Engineer: Which surface does this nanobody cover on its target, 2-amino-4-hydroxy-6-hydroxymethyldihydropteridine diphosphokinase from Bacillales?

The target is: MVQAYLGLGSNIGNRYKQLMQAIDILDHFDGIKVTQVSPIYETAPVGYTEQPQFLNLCVEINTQLTPRELLNCCLETEKQLHRVREVRWGPRTLDVDILLYGDDIIELDQLTIPHPRMTERAFVLIPLNDIASTKIEPHSKQTIGNLVKADDSVKKYKQ

The starting binder is: QWQLVESGGGLVQAGGSLRLSCTASGFTIRLENMGWYRQTAGNEREWVAFIKSYGSTYYADSVEGRFTISRDNAKNTVYLQMNSLKPEDTAVYYCAAADRSIYGPYEPKYWGQGTPVTVSS

Predicted structure:
């Protein structure tokens, strides 16, 4: 059993429903058990006002899957919930990304763990901090709680 | 410092094929979602194809089945194979890098200078 953390994001259609369906799909894979779900946050686009706002959350899972097998489940979840109707910048997808997989550092051509952008993104760190503040980020050796910074563009979502 | 350079455009007859390339410098595409866009004179750029950093591909309805996007991270290059070209595919084609899609906006943050494609009837 490995404790892992996933990031989920949606900005098209019923964003809340997509996030809840994604968690349900993930929890039903053999070898995945969702153990915590963060609050949902809404993020205003920076520099571009024509895009819809994202809803973002993080989940904690326990898994028996390898990092590659877990990635395949994340990609399958995205595929099941993909929406084709996009107008300007292409399809909006539900995004399911692996943030952390235990304490492992994994660098493969198509898979990088910890997620290479997670420490740069308030919309990742803020929800992650709600469920994993004491978890140590393997590259920096700091806790998520020490890495997180306030960001006025990331606000709790009220349903 | 970052740069995207498209190549492979030109004049081709309807029914023909072209392969566009987009090579990045100043950053690695391995971590980025990449896309192709096109623009005719007087119109907004429109999306053509999109490839996520993990390899999933998506296409606009007007090109699905005819165009294929691919990536070669070792060469820091994204490709657009365009088959069964039609006169309405005539446009300037732009490569773009979107921020990797972990929770962020998908709007491209880096653009190439474009490569013109003309499809004659």
């Amino acid at each position: 059993m490995v404790q892992a953390y996933l990031g989920l994001g949606s900005n098209i259609g019923n964003r809340y429903k997509q996030l809840m369906q994604a968690i349900d799909i993930l929890d039903h894979f053999d070898g995945i058990k969702v153990t915590q779900v963060s609050p949902i946050y809404e993020t205003a686009p920076v520099g571009y006002t024509e895009q819809p706002q994202f809803l973002n959350l993080c989940v904690e899972i326990n898994t028996q899957l390898t990092p590659r097998e877990l990635l395949n489940c994340c990609l399958e979840t995205e595929k099941q919930l993909h929406r084709v109707r996009e107008v300007r910048w292409g399809p909006r997808t539900l995004d399911v990304d692996i943030l952390l997989y235990g304490d492992d550092i994994i660098e493969l051509d198509q898979l990088t763990i910890p997620h290479p952008r997670m420490t740069e993104r308030a919309f990742v760190l803020i929800p992650l901090n709600d469920i994993a503040s004491t978890k140590i980020e393997p590259h920096s050796k700091q806790t998520i709680g020490n890495l997180v910074k306030a960001d006025d563009s990331v606000k709790k979502y009220k349903q | 410092q970052w740069q995207l350079v498209e190549s492979g455009g030109g004049l081709v007859q309807a029914g023909g094929s072209l392969r566009l390339s987009c090579t990045a410098s100043g950053f690695t595409i391995r971590l980025e979602n990449m896309g192709w866009y096109r623009q005719t004179a007087g119109n907004e750029r429109e999306w053509v194809a999109f490839i996520k950093s993990y390899g999933s591909t998506y296409y606009a309805d007007s090109v699905e089945g005819r165009f294929t996007i691919s990536r070669d991270n070792a060469k820091n290059t994204v490709y657009l194979q365009m088959n069964s070209l039609k006169p309405e595919d005539t446009a300037v084609y732009y490569c773009a890098a979107a921020d990797r899609s972990i929770y962020g906006p998908y709007e491209p943050k880096y653009w190439g200078q474009g490569t013109p494609v003309t499809v004659s009837s």

Analyst: It covers the target's acidic patch of Glu78, Asp95 and Asp97, a loop around Pro91, aromatic Phe54 and Phe123, and the stretch from Asp109 to Arg121. Numbering is sequential along each chain, not an antibody scheme. Every structure and outcome here is computed rather than measured.

Engineer: If the starting design, our baseline, acquires Ser56Glu+Tyr103Leu+Gly104Glu, which way does binding move?

Analyst: Binder Tyr103 rests against target residues including Gly9, Asn56 and Phe123; the other two make only glancing contact. Downward, most likely. No reliable pose emerges, so contacts cannot explain the decline.

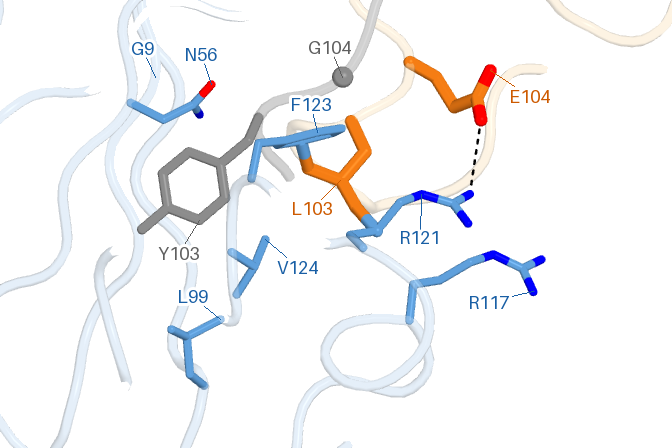
Tyr103Leu+Gly104Glu appears near target Asn56 and Phe123, with old side chains gray, new ones orange and target residues blue. Throughout, dashed lines are the polar contacts of just the one model drawn; the description keeps to bonds found in a majority of the models.

Engineer: How does Tyr54Asn+Ser101Gly+Ile102Asp+Tyr103Gly compare with the baseline?

Analyst: Binder Tyr54 lies against target Leu71 and Leu75, Ser101 grazes target Asp95, Ile102 meets target His115, and Tyr103 target Phe123. This candidate probably outperforms the baseline and takes its place. The pose shifts: binder Asp102 forms a backbone hydrogen bond with target Val46, and binder Arg100 pairs with target Asp95. Smaller side chains may let the loops resettle.

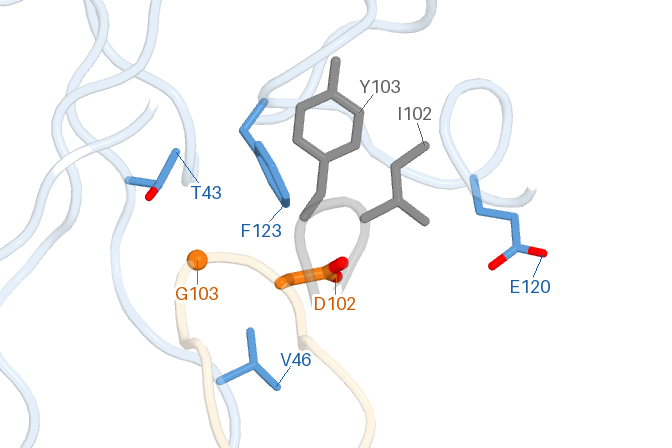
Tyr103Gly+Ile102Asp is shown near target Val46 and Phe123, with the old binder laid onto the new pose.

Engineer: If we introduce Gly55His, should we expect improvement?

Analyst: Binder Gly55 only brushes target Gln110. No, expect no meaningful change, so the baseline stays. Histidine meets that glutamine and hydrogen-bonds to target Asp109, apparently without net benefit.

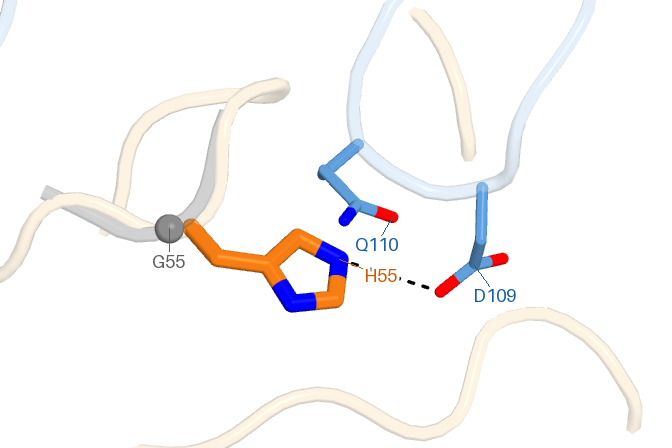
Gly55His is shown beside target Asp109 and Gln110.

Engineer: For Arg30Gly, what is the direction of any change?

Analyst: Binder Arg30 hydrogen-bonds to the target's Thr112 and Leu108 backbone. Downward: predicted binding deteriorates. Glycine holds no lasting contact, suggesting that this position needs a side chain to reach the target.

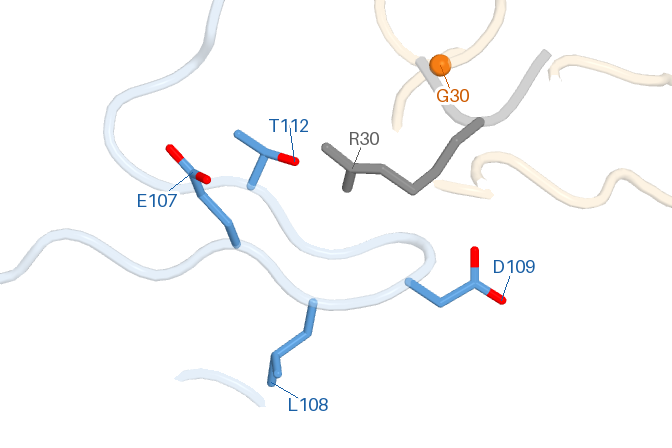
Arg30Gly is shown with target Leu108, Asp109 and Thr112.

Engineer: Would Leu31Tyr+Lys52Arg+Ser53Tyr tighten or loosen the grip?

Analyst: Binder Leu31 rests on target Thr112 and Pro116, Lys52 pairs with target Glu78 and Asp95, and Ser53 skims target Asp109. The prediction is tighter, making this the baseline. Binder Arg52 adds a salt bridge to target Asp97, Tyr31 hydrogen-bonds to target Glu107, and Tyr53 to target Asp97 and His115. Arginine's broad charged group plausibly suits clustered acids, while tyrosines combine packing with polar bonds, but the credit cannot be divided.

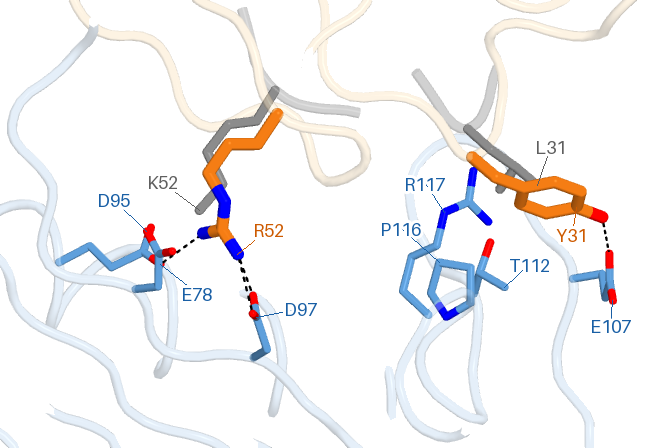
Lys52Arg+Leu31Tyr is shown with target Glu78, Asp95, Asp97 and Glu107.

Engineer: Is Arg30Asn+Ser56Tyr+Tyr58Ile+Gly104Ile worth it?

Analyst: Binder Arg30 bonds to the target backbone at Glu107 and Leu108, and Ser56 to target Glu78; Tyr58 meets target His82, and Gly104 grazes target Phe54. Probably not; binding is predicted to fall sharply. Binder Asn30 has no stable contact, and Tyr56 leans on target Glu78 without that bond. Lost hydrogen bonds may outweigh new packing.

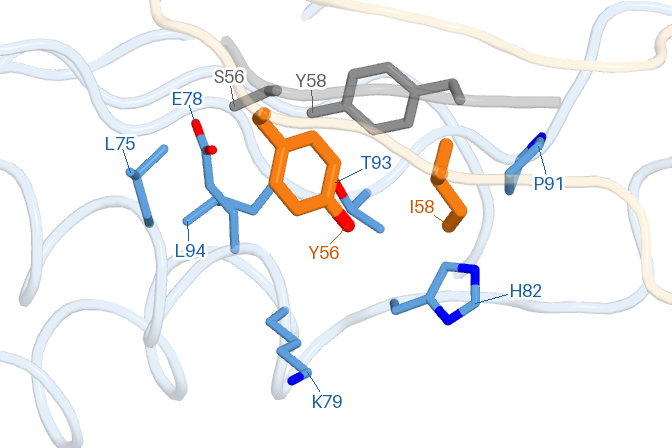
Tyr58Ile+Ser56Tyr is shown with target Glu78, His82 and Pro91.

Engineer: Suppose the baseline acquires Phe50Arg+Tyr58Phe+Gly103Asn. Where does binding go?

Analyst: Binder Phe50 sits on target Pro91, Tyr58 on target His82 and Thr93, and Gly103 shares a backbone hydrogen bond with target Phe54. Far downward, most likely. Binder Arg50 pairs with target Asp95, but the pose shifts and the proline contact and backbone bond disappear, perhaps costing more than the salt bridge returns.

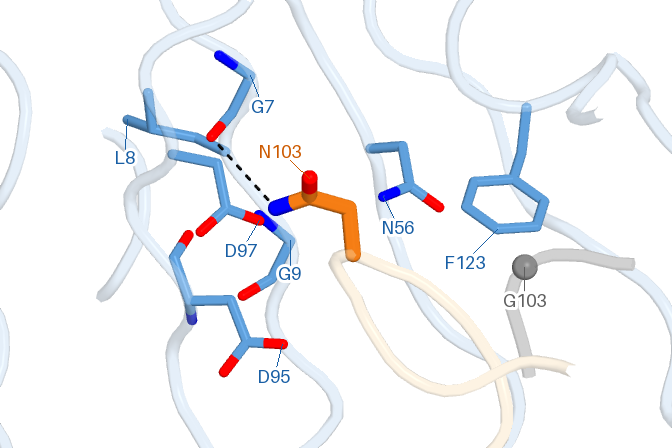
Gly103Asn is shown near target Asn56 and Phe123, with the old binder laid onto the new pose.

Engineer: How does Lys109Gln fare against the baseline?

Analyst: Binder Lys109 has no persistent target contact. The candidate probably underperforms. Glutamine has none either, so the contacts leave this unexplained.

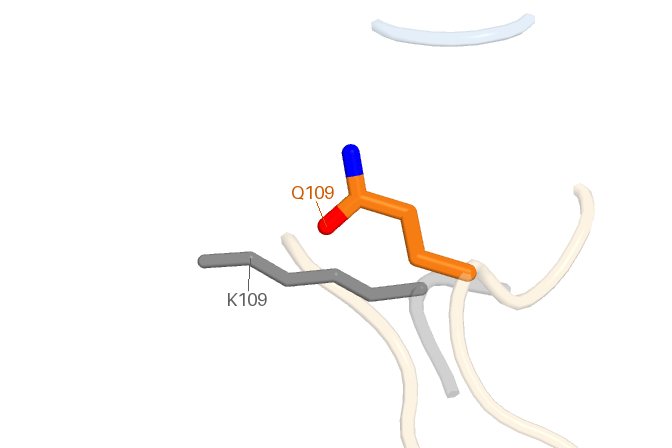
Lys109Gln is shown with no target residue close enough to draw.

Engineer: Should we expect Arg52His to improve the binder?

Analyst: Binder Arg52 bridges target Glu78, Asp95 and Asp97. No, expect a steep decline. No dependable pose remains. Histidine is shorter and mostly uncharged, so it probably cannot hold those acids.

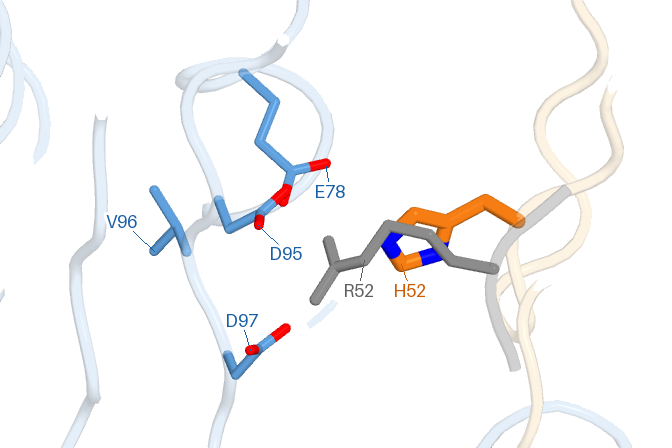
Arg52His is shown with target Glu78, Asp95 and Asp97.

Engineer: Which direction does Arg52Lys+Arg100Gln+Pro105Ala take binding?

Analyst: Binder Arg52 holds the acidic patch, Arg100 engages target Phe54, Asn56, Asp95 and Phe123, and Pro105 meets target Gln51. Downward: modelled binding weakens. Binder Lys52 keeps the salt bridges, while Gln100 and Ala105 make backbone hydrogen bonds with target Arg121 and Gln51, respectively. Losing binder Arg100's contacts may contribute, though it is not isolated.

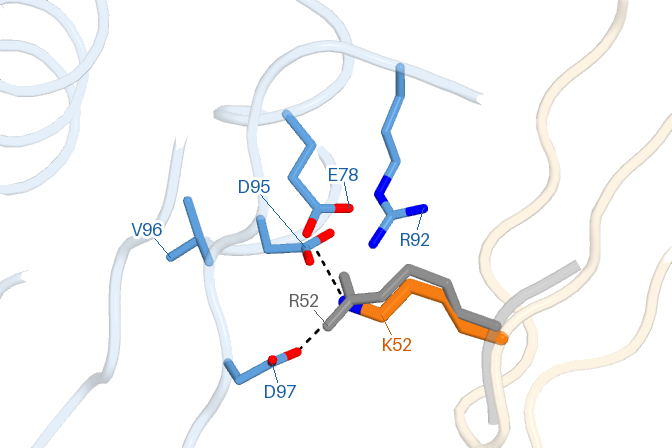
Arg52Lys is shown with target Glu78, Asp95 and Asp97.

Engineer: Does Arg30Tyr+Tyr58Asn+Gly104Thr+Tyr106Met tighten the hold or loosen it?

Analyst: Binder Arg30 bonds to the target backbone, Tyr58 meets target His82 and Thr93, Gly104 skims target Phe54, and Tyr106 hydrogen-bonds to target Asp95. Expect it to loosen greatly. In a shifted pose, binder Asn58 and Met106 both touch target Pro91, which probably fails to make up for the tyrosines' contacts.

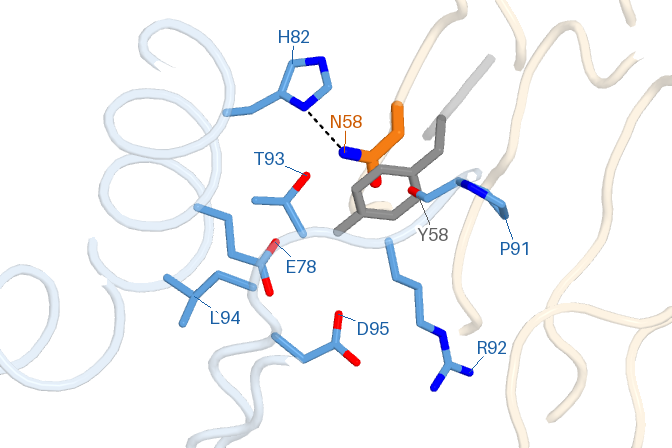
Tyr58Asn is shown with target His82, Pro91 and Thr93.

Engineer: I'm thinking about Tyr31Leu+Tyr53Ile+Asn54Tyr. Worthwhile?

Analyst: Binder Tyr31 bonds to target Glu107, Tyr53 to target Asp97 and His115, and Asn54 brushes target Leu71. Probably not; a large drop is predicted. The pose moves, and binder Tyr54 bonds to target Thr112's backbone. Binder Leu31 and Ile53 still touch target Pro116 but lose the hydrogen bonds, suggesting that hydrophobic contact alone is insufficient here.

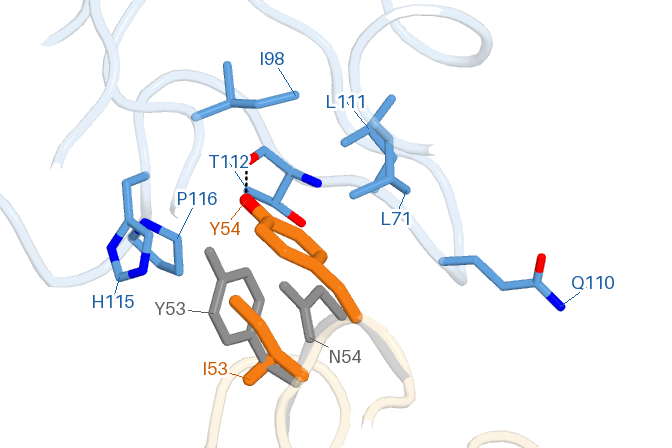
Asn54Tyr+Tyr53Ile is shown with target Leu71, Thr112 and Pro116.

Engineer: If the baseline takes on Arg30His+Phe50Ile+Tyr106Gly, how does binding move?

Analyst: Binder Arg30 holds the target backbone, while Phe50 and Tyr106 press on target Pro91. Steeply downward, most likely. All three new residues merely skim the surface, so lost reach and aromatic packing are plausible causes.

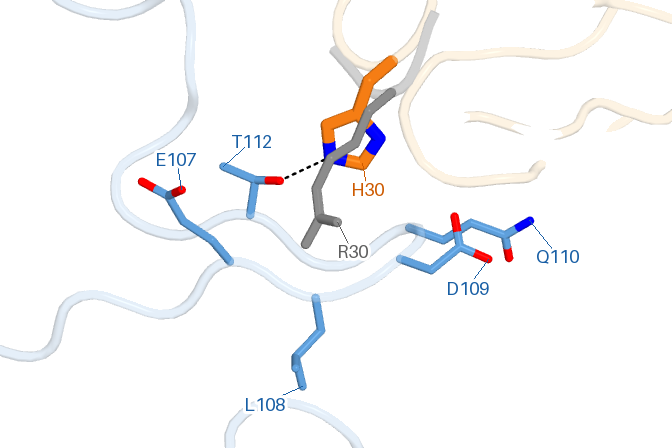
Arg30His is shown with target Glu107, Leu108 and Asp109.

Engineer: Evaluate Glu32Tyr+Asn54Ser+Tyr58Asn+Arg100Leu against the baseline.

Analyst: Binder Glu32 pairs with target Arg117 and Arg100 with target Asp95; Asn54 grazes target Leu71, and Tyr58 meets target His82. It probably underperforms by a wide margin. Removing salt bridges could be responsible, but there is no trustworthy pose to check.

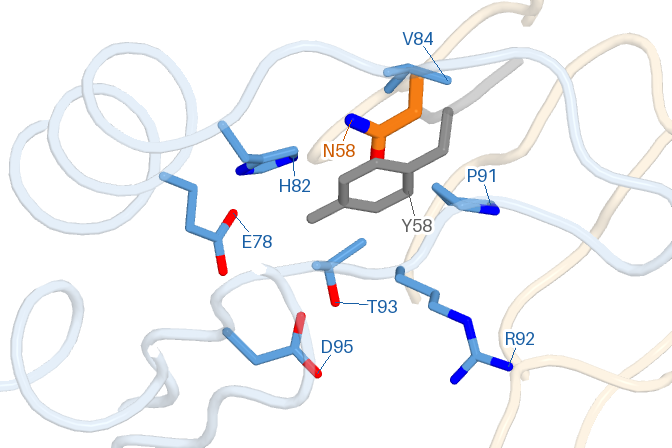
Tyr58Asn is shown near target Glu78, His82 and Thr93.

Engineer: With Asn54Arg, should we expect improvement?

Analyst: Binder Asn54 lightly touches target residues including Leu71, Val96 and Asp97. No, expect a large decline. Arginine gains salt bridges to target Glu78 and Asp97, yet binder Arg30, Tyr31 and Ser56 lose hydrogen bonds. It may crowd acids that binder Arg52 already serves.

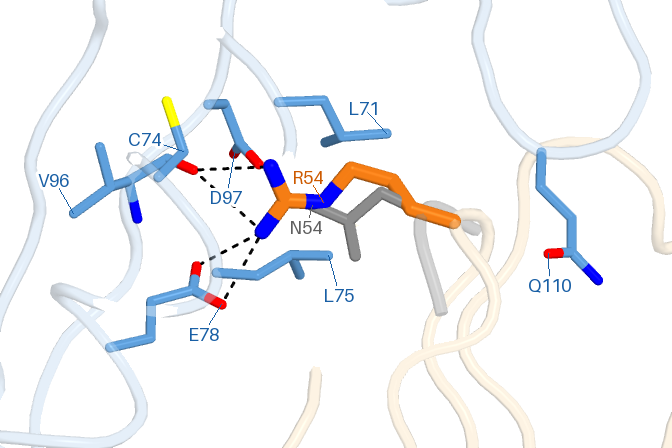
Asn54Arg is shown with target Glu78, Val96 and Asp97.

Engineer: For Asn54Ser+Gly103Val+Gly104Val+Pro105Asp, which way is any change?

Analyst: Binder Asn54 brushes target Leu71, Gly103 bonds to target Phe54's backbone, Gly104 grazes that residue, and Pro105 meets target Gln51. Downward: predicted binding deteriorates greatly. The pose is uncertain; branched valines may prevent a loop shape that glycines allow.

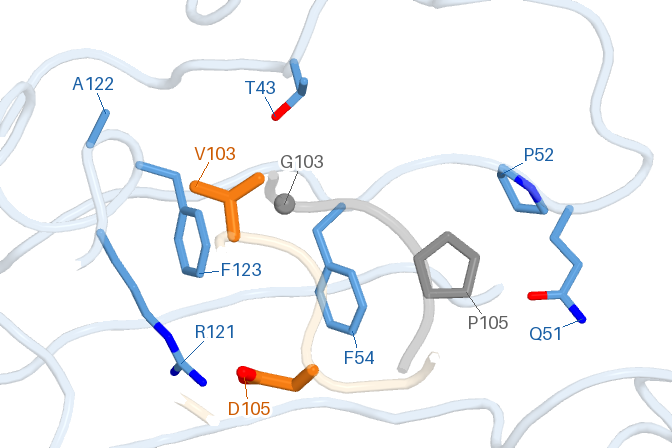
Pro105Asp+Gly103Val is shown near target Gln51 and Phe54, with the variant laid onto the earlier pose.

Engineer: Would Asp99Thr tighten or loosen the grip?

Analyst: Binder Asp99 forms a salt bridge with target Arg121. Loosen it, by prediction. Threonine manages only a backbone hydrogen bond there, and binder Arg100 loses target Phe54, Asn56 and Phe123. The charge pair may help position the loop.

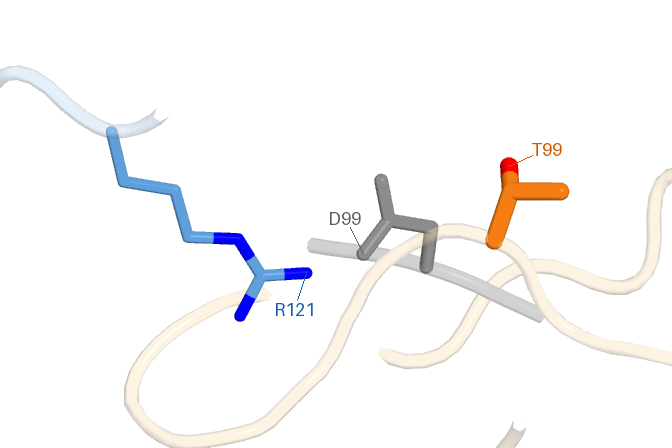
Asp99Thr is shown beside target Arg121.

Engineer: Is Ala98Met worth making?

Analyst: Binder Ala98 makes no sustained target contact. Probably, yes. A large gain is predicted, and it becomes the baseline. Methionine reaches target Pro91, where its flexible, nonpolar chain plausibly fills a gap. Binder Asp99 also gains a salt bridge to target Arg117.

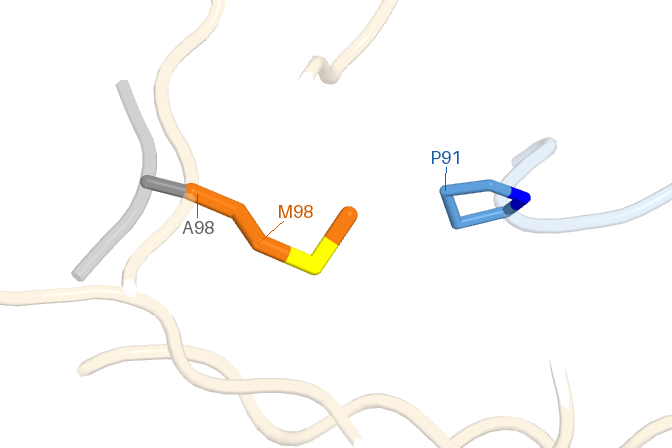
Ala98Met is shown beside target Pro91.

Engineer: Which design is best overall?

Analyst: The one carrying Leu31Tyr+Lys52Arg+Ser53Tyr+Tyr54Asn+Ala98Met+Ser101Gly+Ile102Asp+Tyr103Gly, which is predicted to bind far better than the start, with a confidently modelled interface.

Its sequence is: QWQLVESGGGLVQAGGSLRLSCTASGFTIRYENMGWYRQTAGNEREWVAFIRYNGSTYYADSVEGRFTISRDNAKNTVYLQMNSLKPEDTAVYYCAAMDRGDGGPYEPKYWGQGTPVTVSS

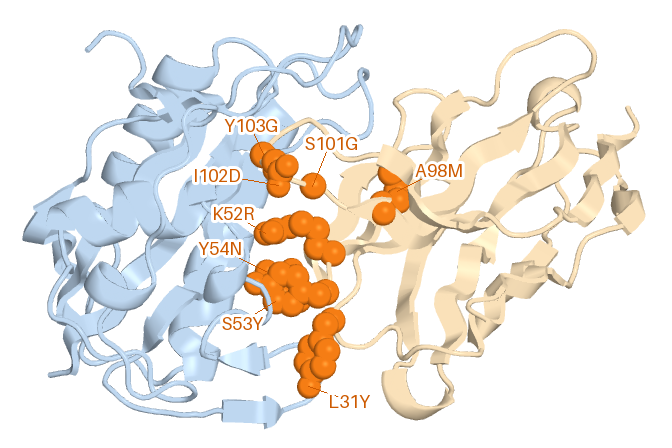
The whole final complex shows the target pale blue, the binder pale orange and side chains that differ from the start as orange spheres.

Engineer: What does this target want from a binder?

Analyst: The predictions favor well-placed complementary charges: binder Arg52 against target Glu78, Asp95 and Asp97, binder Asp99 against target Arg117 and Arg121, and binder Arg30 reaching target Glu107. They also favor nonpolar packing on target Pro91 from binder Met98.

With less certainty, because the replacements come in groups, they favor binder aromatics at 50, 58 and 106, hydrogen-bonding tyrosines at 31 and 53, Arg100, and glycines at 103 and 104. They disfavor histidine at binder position 52, glycine at 30, threonine at 99 and arginine at 54, where added salt bridges come at the expense of existing hydrogen bonds.